Tuning a nanobody against ribosomal RNA large subunit methyltransferase H

The starting design is a 126-residue nanobody that rests all three of its binding loops, the CDRs, against a mostly helical face of ribosomal RNA large subunit methyltransferase H. Every structure and outcome here is computed rather than measured, so real binding may differ.

Target sequence: MNISIISIGKLKEKYLKQGIAEYLKRLSAYAKVEVIELPDEKAPENLSEAEMLIVKEKEGIRILDKISDDTHVIALAIEGKQKSSEEFAVSLDRLATYGKSKVAFVIGGSLGLSSEVMKRSNESLSFSKMTLPHQLMRLVLLEQVYRAFRINRGEPYHK

Starting nanobody: QVQLVETGGGLVQPGGSLRLSCTASGFNIKKSLERWVRQAPGKGLEWLSGIVPGKGIITYADSVKGRFTISRDNAKNTLYLQMNSLQPDDTAVYFCAALILAYDPEKGEDVAYDYWGQGTQVTVSS

Modelled complex:
Amino acid sequence: MNISIISIGKLKEKYLKQGIAEYLKRLSAYAKVEVIELPDEKAPENLSEAEMLIVKEKEGIRILDKISDDTHVIALAIEGKQKSSEEFAVSLDRLATYGKSKVAFVIGGSLGLSSEVMKRSNESLSFSKMTLPHQLMRLVLLEQVYRAFRINRGEPYHK
Amino acid sequence: QVQLVETGGGLVQPGGSLRLSCTASGFNIKKSLERWVRQAPGKGLEWLSGIVPGKGIITYADSVKGRFTISRDNAKNTLYLQMNSLQPDDTAVYFCAALILAYDPEKGEDVAYDYWGQGTQVTVSS
């Protein structure tokens, strides 16, 4: 199974880069996992609705360019389905069982994902109704993916 | 060089139909995200519909869903907007726009370039 984490914006903090690198090393025993960082669009703080849509579309076309037709796409969105760690592990196991060799998680920028990316997505996932910085969401996602592999293999990690 | 040219605007009575065309040159329309956007008199831009590169996933604004249809003819490098059941509040300048993803070797990354046509006037009145 090949897992891609496609995210808008580049990490600025060394501790986040180091944390992500650590999870990628741990995950290498279970799957091919990569993080694909894409540039965000520079945007003023007080965007009109039309300007926000243009920013999201520009970020969205970059995301869509990294997704092949046979990829199963999971959008991270606050309106997505919330799952326990166990439910998430079951969902990943089902994708592997049904022969989905490519899975992509997509994380938008501060304005969220374009409607085109959402329509391309096969499902949506929410971690919480709470708002998290999108750079931190990458780390949280990698933790949950790692946890899911430990659960599915019956390895001690999840209590 | 990239150009987008809209045609097909005009005067139409309420309930009528128009088909707008947008002919692209300087790029392959199949490889860009195309959309239609309008601007009514004294108002801001309103996004209407888009079609993504490749297989052409299509999206619509709620205000036009069911009345407007976006389509693309790759052989003619032309984008279309079929507008049905037109009402006076559809009166606007209609723009064709394309987002083209191109690699910038100086930045070492893909950049999304946004190109716009000059627009075509649609007027819906009795």

Residues are numbered sequentially along each chain, not by an antibody scheme. The nanobody's R35 in CDR1 forms a salt bridge with target E57, which also takes a hydrogen bond from framework W47. CDR2 spreads over target I61, L64, D69, S115, E116, K119 and R120, while CDR3 follows the target helix from E57 to D65. Each step mutates the running best, which begins as this design.

Step 1. Does V52L/L99I/L101N/A112T give this binder better predicted affinity than the running best has?

Result: No, far poorer predicted affinity. Beforehand, V52 in CDR2 rests against target L64 and E116. In CDR3, L99 meets target E57 and K58, L101 lies across I61, R62 and D65, and A112 touches K58. The variant cannot be placed reliably on the target. Polar asparagine may be a poor substitute for leucine at 101, but the blame cannot be divided among four simultaneous mutations.

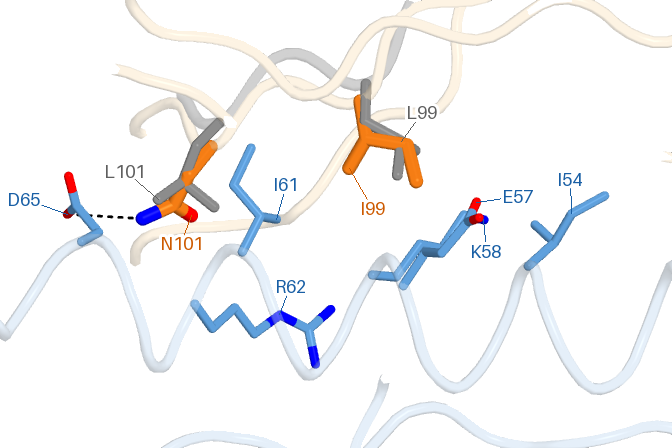
L101N and L99I beside target I54, E57, K58, I61, R62 and D65, with old side chains gray, new ones orange and target residues blue. Throughout, dashed lines are the polar contacts of just the one model drawn; the description keeps to bonds found in a majority of the models.

Step 2. Would swapping the running best for the I57V variant improve our hit?

Result: No, a predicted setback. I57 in CDR2 leans on target K119 and R120, whose long side chains offer greasy stems beneath their charged tips. Valine is one carbon smaller and may cover them less well, though the variant's position is too uncertain to confirm this.

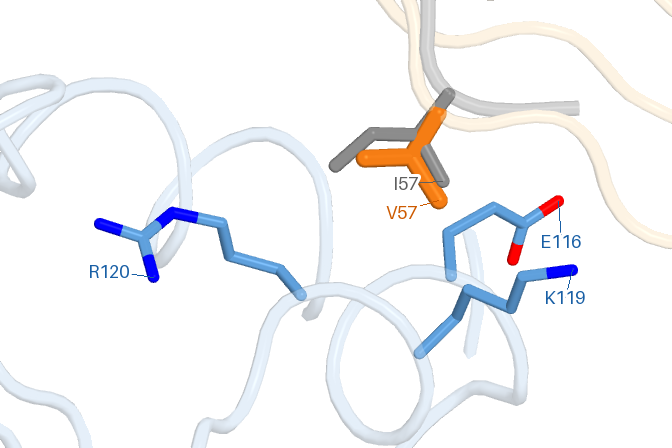
I57V with target E116, K119 and R120.

Step 3. Suppose someone swaps in D110Y. Would that be an upgrade for binding?

Result: No, a large downgrade is predicted. D110 in CDR3 sits near target D65, so removing one of two neighboring negative charges looks attractive. Yet the tyrosine variant finds no convincing fit. The bulky ring may disturb the loop, but the contacts do not explain the loss.

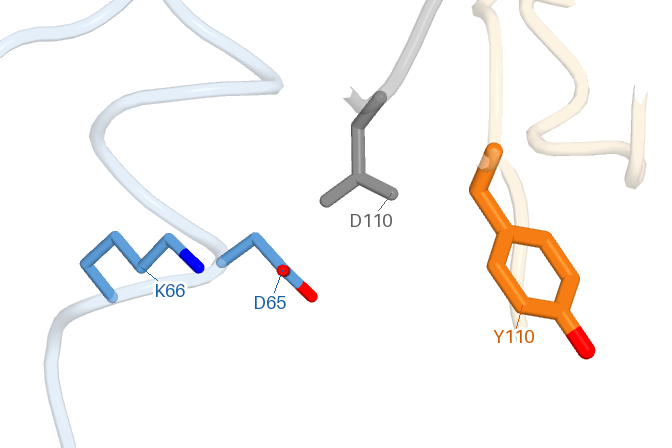
D110Y, overlaid on the earlier pose, near target D65 and K66.

Step 4. Gain, loss or no change from E109K?

Result: A large predicted loss. E109 in CDR3 makes a salt bridge with target K10 and touches P39. Lysine reverses the charge, plausibly turning attraction into repulsion, and no dependable binding pose emerges. The starting design remains the running best.

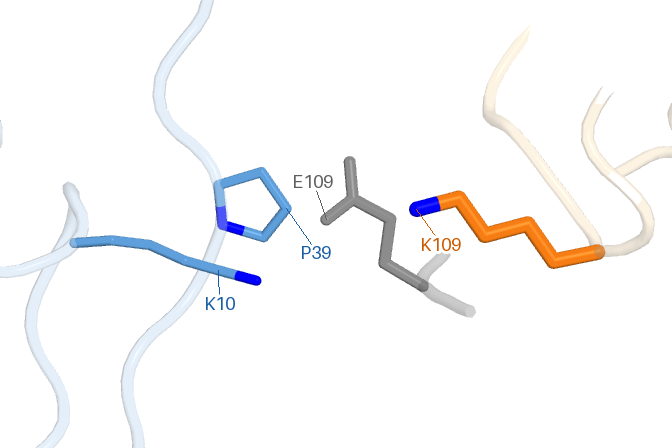
E109K, overlaid on the earlier pose, near target K10 and P39.

Step 5. Does binding get worse or better with D114W?

Result: Better, according to the prediction. D114 in CDR3 lies against target K58, whereas the tryptophan only grazes E57. Elsewhere, binder R35 gains a salt bridge to target E116, binder P53 meets target L64, and binder K55 trades its salt bridge with target D69 for a backbone hydrogen bond. Hydrogen bonds from binder W47 to target E57 and from binder I58 to target K119 disappear. The benefit may come from this wider resettling more than from the ring's own contact. D114W carries forward.

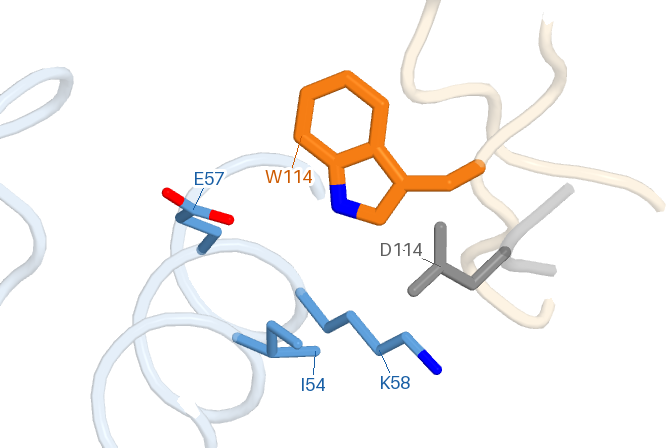
D114W with target I54, E57 and K58.

Step 6. Does G54E/L101H/D110Q/A112W give better predicted affinity than the running best has?

Result: No, the expected affinity is far poorer. G54 in CDR2 skims target D69, while in CDR3, L101 covers target I61, R62 and D65, D110 sits near D65, and A112 meets K58. The variant's contacts cannot be trusted. An acid beside target D69, a polar ring at 101 or extra bulk at 112 could each hurt, but none is tested alone.

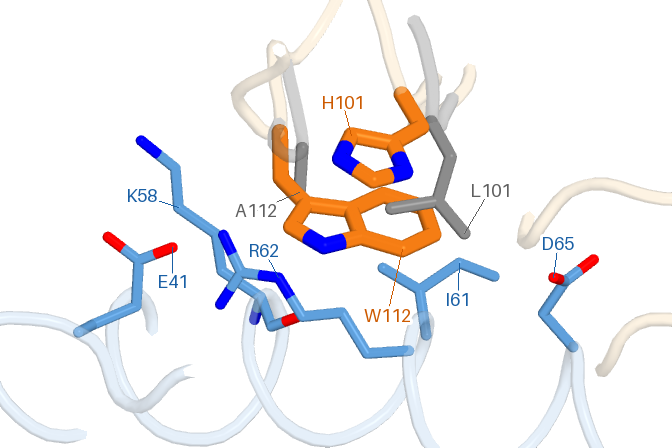
A112W and L101H, overlaid on the earlier pose, with target E41, K58, I61, R62 and D65.

Step 7. Would moving to the S32A/A102R variant improve our hit?

Result: Yes, a predicted improvement. Position 32 in CDR1 only brushes target I61, as either serine or alanine, and position 102 in CDR3 holds no lasting contact before or after. The contacts leave this gain unexplained. Both mutations join the running best.

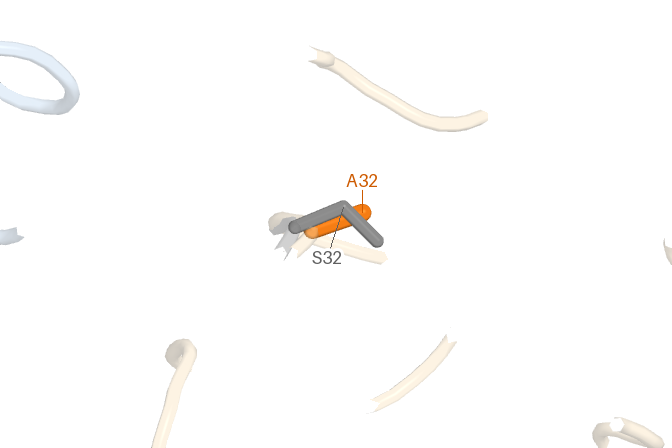
S32A, with no target residue close enough to draw.

Step 8. Suppose G54K goes in. Would that be an upgrade for binding?

Result: Yes, a predicted upgrade. Where glycine hardly reaches target D69, lysine extends from CDR2 to hydrogen-bond with the backbone of target L64, D65 and I67. Here a helix gives way to a loop, and the carbonyl oxygens exposed at such a helix end are likely good partners for a positive amino group. G54K is kept.

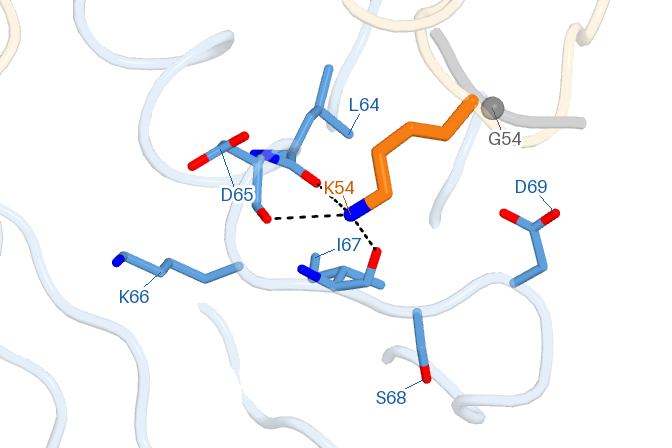
G54K with the target stretch from L64 to D69.

Step 9. Gain, loss or no change from I57V/L99I?

Result: A large computed loss. In the running best, I57 touches target R120, and L99 lies against target E57, K58 and I61. Both mutations are conservative, yet the variant has no well-defined placement. I57V has already hurt on its own, so this step cannot tell us what L99I contributes.

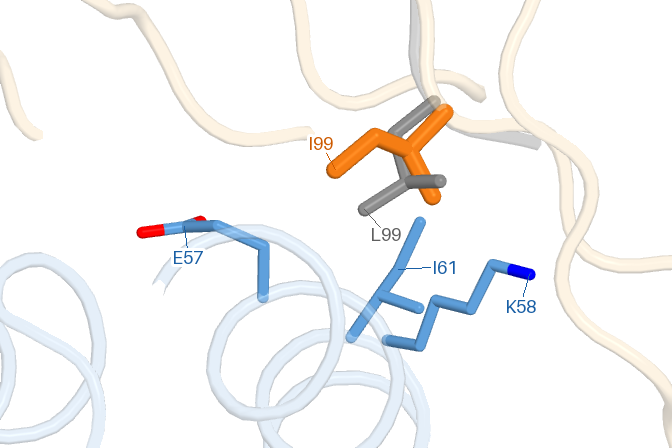
L99I with target E57, K58 and I61.

Step 10. Is binding likely to get worse or better with K55H?

Result: Worse, by the prediction. K55 in CDR2 makes backbone-mediated hydrogen bonds with target D69 and lies against D69 and R120, despite sharing the arginine's charge. Histidine touches target I67 and R120 and hydrogen-bonds to D69 and R120, which looks a fair exchange. However, neighboring K54 loses its bond to the backbone of target L64, which may be part of the cost. K55 stays.

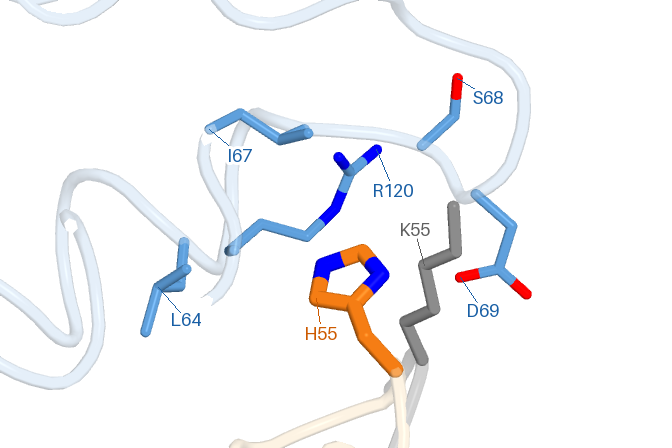
K55H with target L64, I67, S68, D69 and R120.

Step 11. Does L101M/V111Q beat the running best for predicted affinity?

Result: No, the predicted affinity is far poorer. In CDR3, L101 spans target I61, R62 and D65, while V111 just grazes R62. With methionine and glutamine there, no credible complex forms in the model. Every replacement of L101 so far has come with a large loss, suggesting that leucine's shape suits this patch, although other mutations always accompany it.

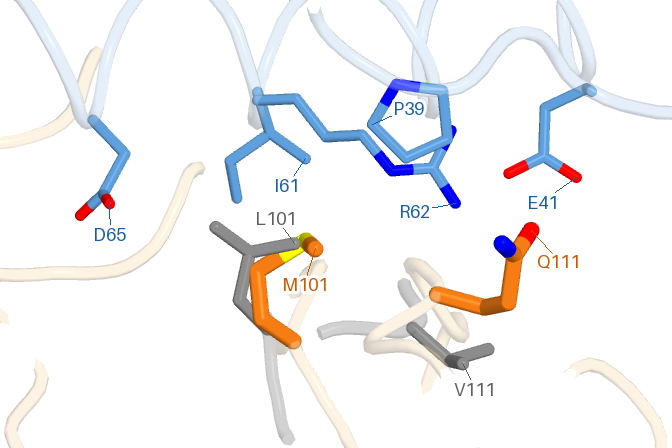
L101M and V111Q, overlaid on the earlier pose, with target P39, E41, I61, R62 and D65.

Step 12. Would L99I by itself improve our hit?

Result: No, a large predicted setback. L99 fits against target E57, K58 and I61, while the isoleucine variant cannot be positioned with confidence. The two side chains are the same size, but isoleucine branches closer to the backbone, which may be awkward in this arrangement of the loops.

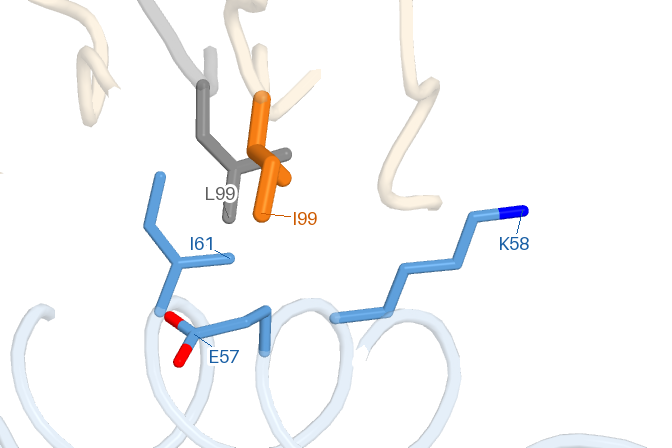
L99I beside target E57, K58 and I61.

Step 13. Suppose someone swaps in I57V/W114D. Is that an upgrade for binding?

Result: No, a large downgrade is expected. The pair shortens the CDR2 side chain touching target R120 and removes the CDR3 tryptophan, which by now hydrogen-bonds to target E57. The new contacts are uncertain, but the loss agrees with the separate results of steps 2 and 5. The running best is still the design from step 8.

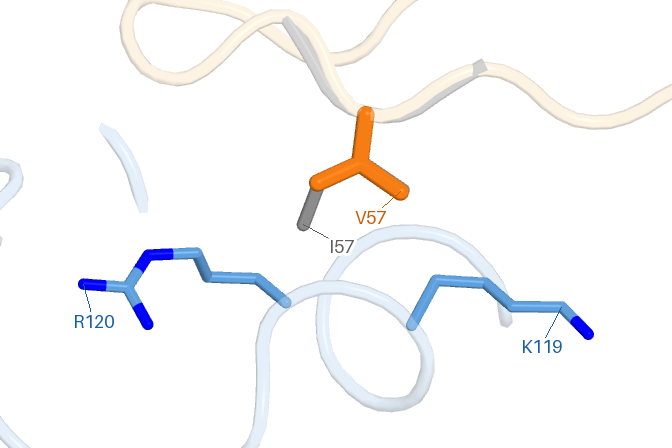
I57V, overlaid on the earlier pose, near target K119 and R120.

Step 14. Gain, loss or no change from P53A/K54S/L99I/W114D?

Result: A predicted gain. In CDR2, P53 gives up its contact with target I61 and L64, and K54 its hydrogen bonds to the target backbone. Neither replacement holds a steady contact. In CDR3, I99 keeps target E57 and K58 but loses I61, and D114 brushes target I54 and K58 in place of the tryptophan's bond to E57.

The nanobody also shifts on the target. Its K31 now meets target D65 in a salt bridge, and its L33 reaches target E57. Meanwhile, binder R35 loses its salt bridge to target E116, binder V52 leaves target L64, and binder K55 releases the backbone of target D69. The new pose may be why L99I and W114D are now tolerated, but no single mutation can take the credit. All four carry forward.

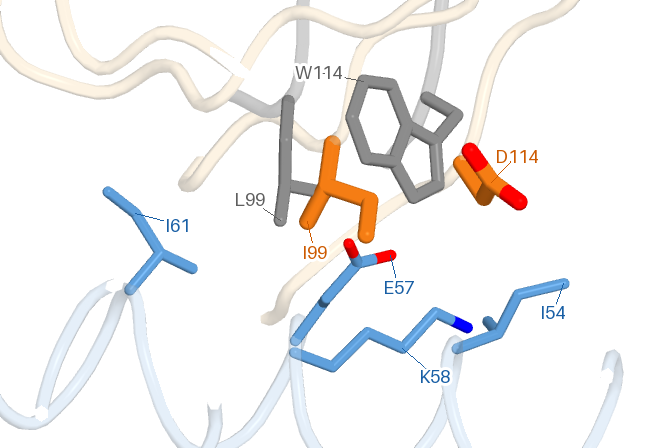
L99I and W114D with target I54, E57, K58 and I61.

Step 15. Does binding get worse or better with A32V/I100V?

Result: Most likely neither, as the predictions are about level. Position 32 in CDR1 still only skims target I61, and position 100 in CDR3 has no persistent contact either way, so these mutations probably change little at the interface. They are not kept.

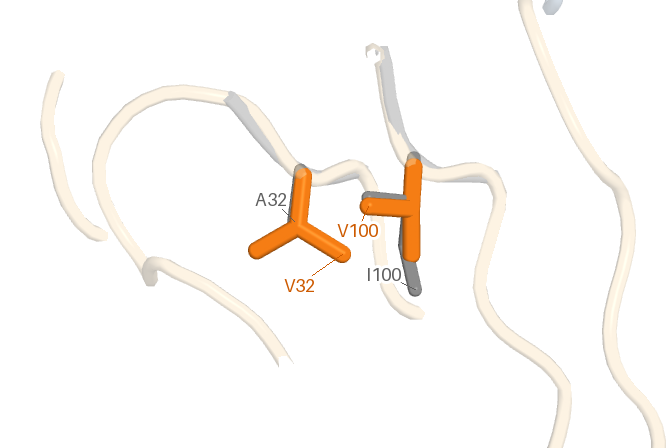
A32V and I100V, with no target residue near enough to draw.

The best design overall comes from step 14 and differs from the start by S32A/P53A/G54S/L99I/A102R. It is predicted to bind far better than the starting nanobody, and its interface is modelled with confidence.

Final nanobody: QVQLVETGGGLVQPGGSLRLSCTASGFNIKKALERWVRQAPGKGLEWLSGIVASKGIITYADSVKGRFTISRDNAKNTLYLQMNSLQPDDTAVYFCAAIILRYDPEKGEDVAYDYWGQGTQVTVSS

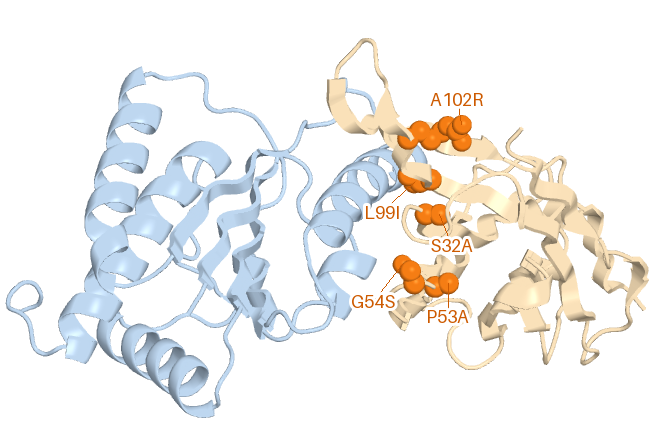
The whole final complex, with the target pale blue, the binder pale orange and side chains that differ from the start as orange spheres.

The predictions favor a binder that lays aliphatic side chains along this target's helices. In CDR3, that means L101 across target I61, R62 and D65, a small A112 against K58, and leucine or isoleucine at 99, depending on the surrounding mutations, against E57 and K58. The binder's L33, V52 and I57 gather around target E116, with I57 also reaching L64 and K119.

Polar contacts complete the fit. Positive K31 and R35 on the binder pair with target D65 and E57. Binder W47 and T59 hydrogen-bond to target E57 and E116, and the backbone of binder I58 to target K119. A CDR2 lysine suits the target backbone at L64 and I67, a job done by K54 in step 8 and K55 in the final design.

The predictions disfavor valine at binder position 57, histidine at 55, lysine at 109, tyrosine at 110 and every combination tried that replaces L101. They also argue against isoleucine at 99 as a lone change, since it succeeds here only alongside other mutations and a shifted pose.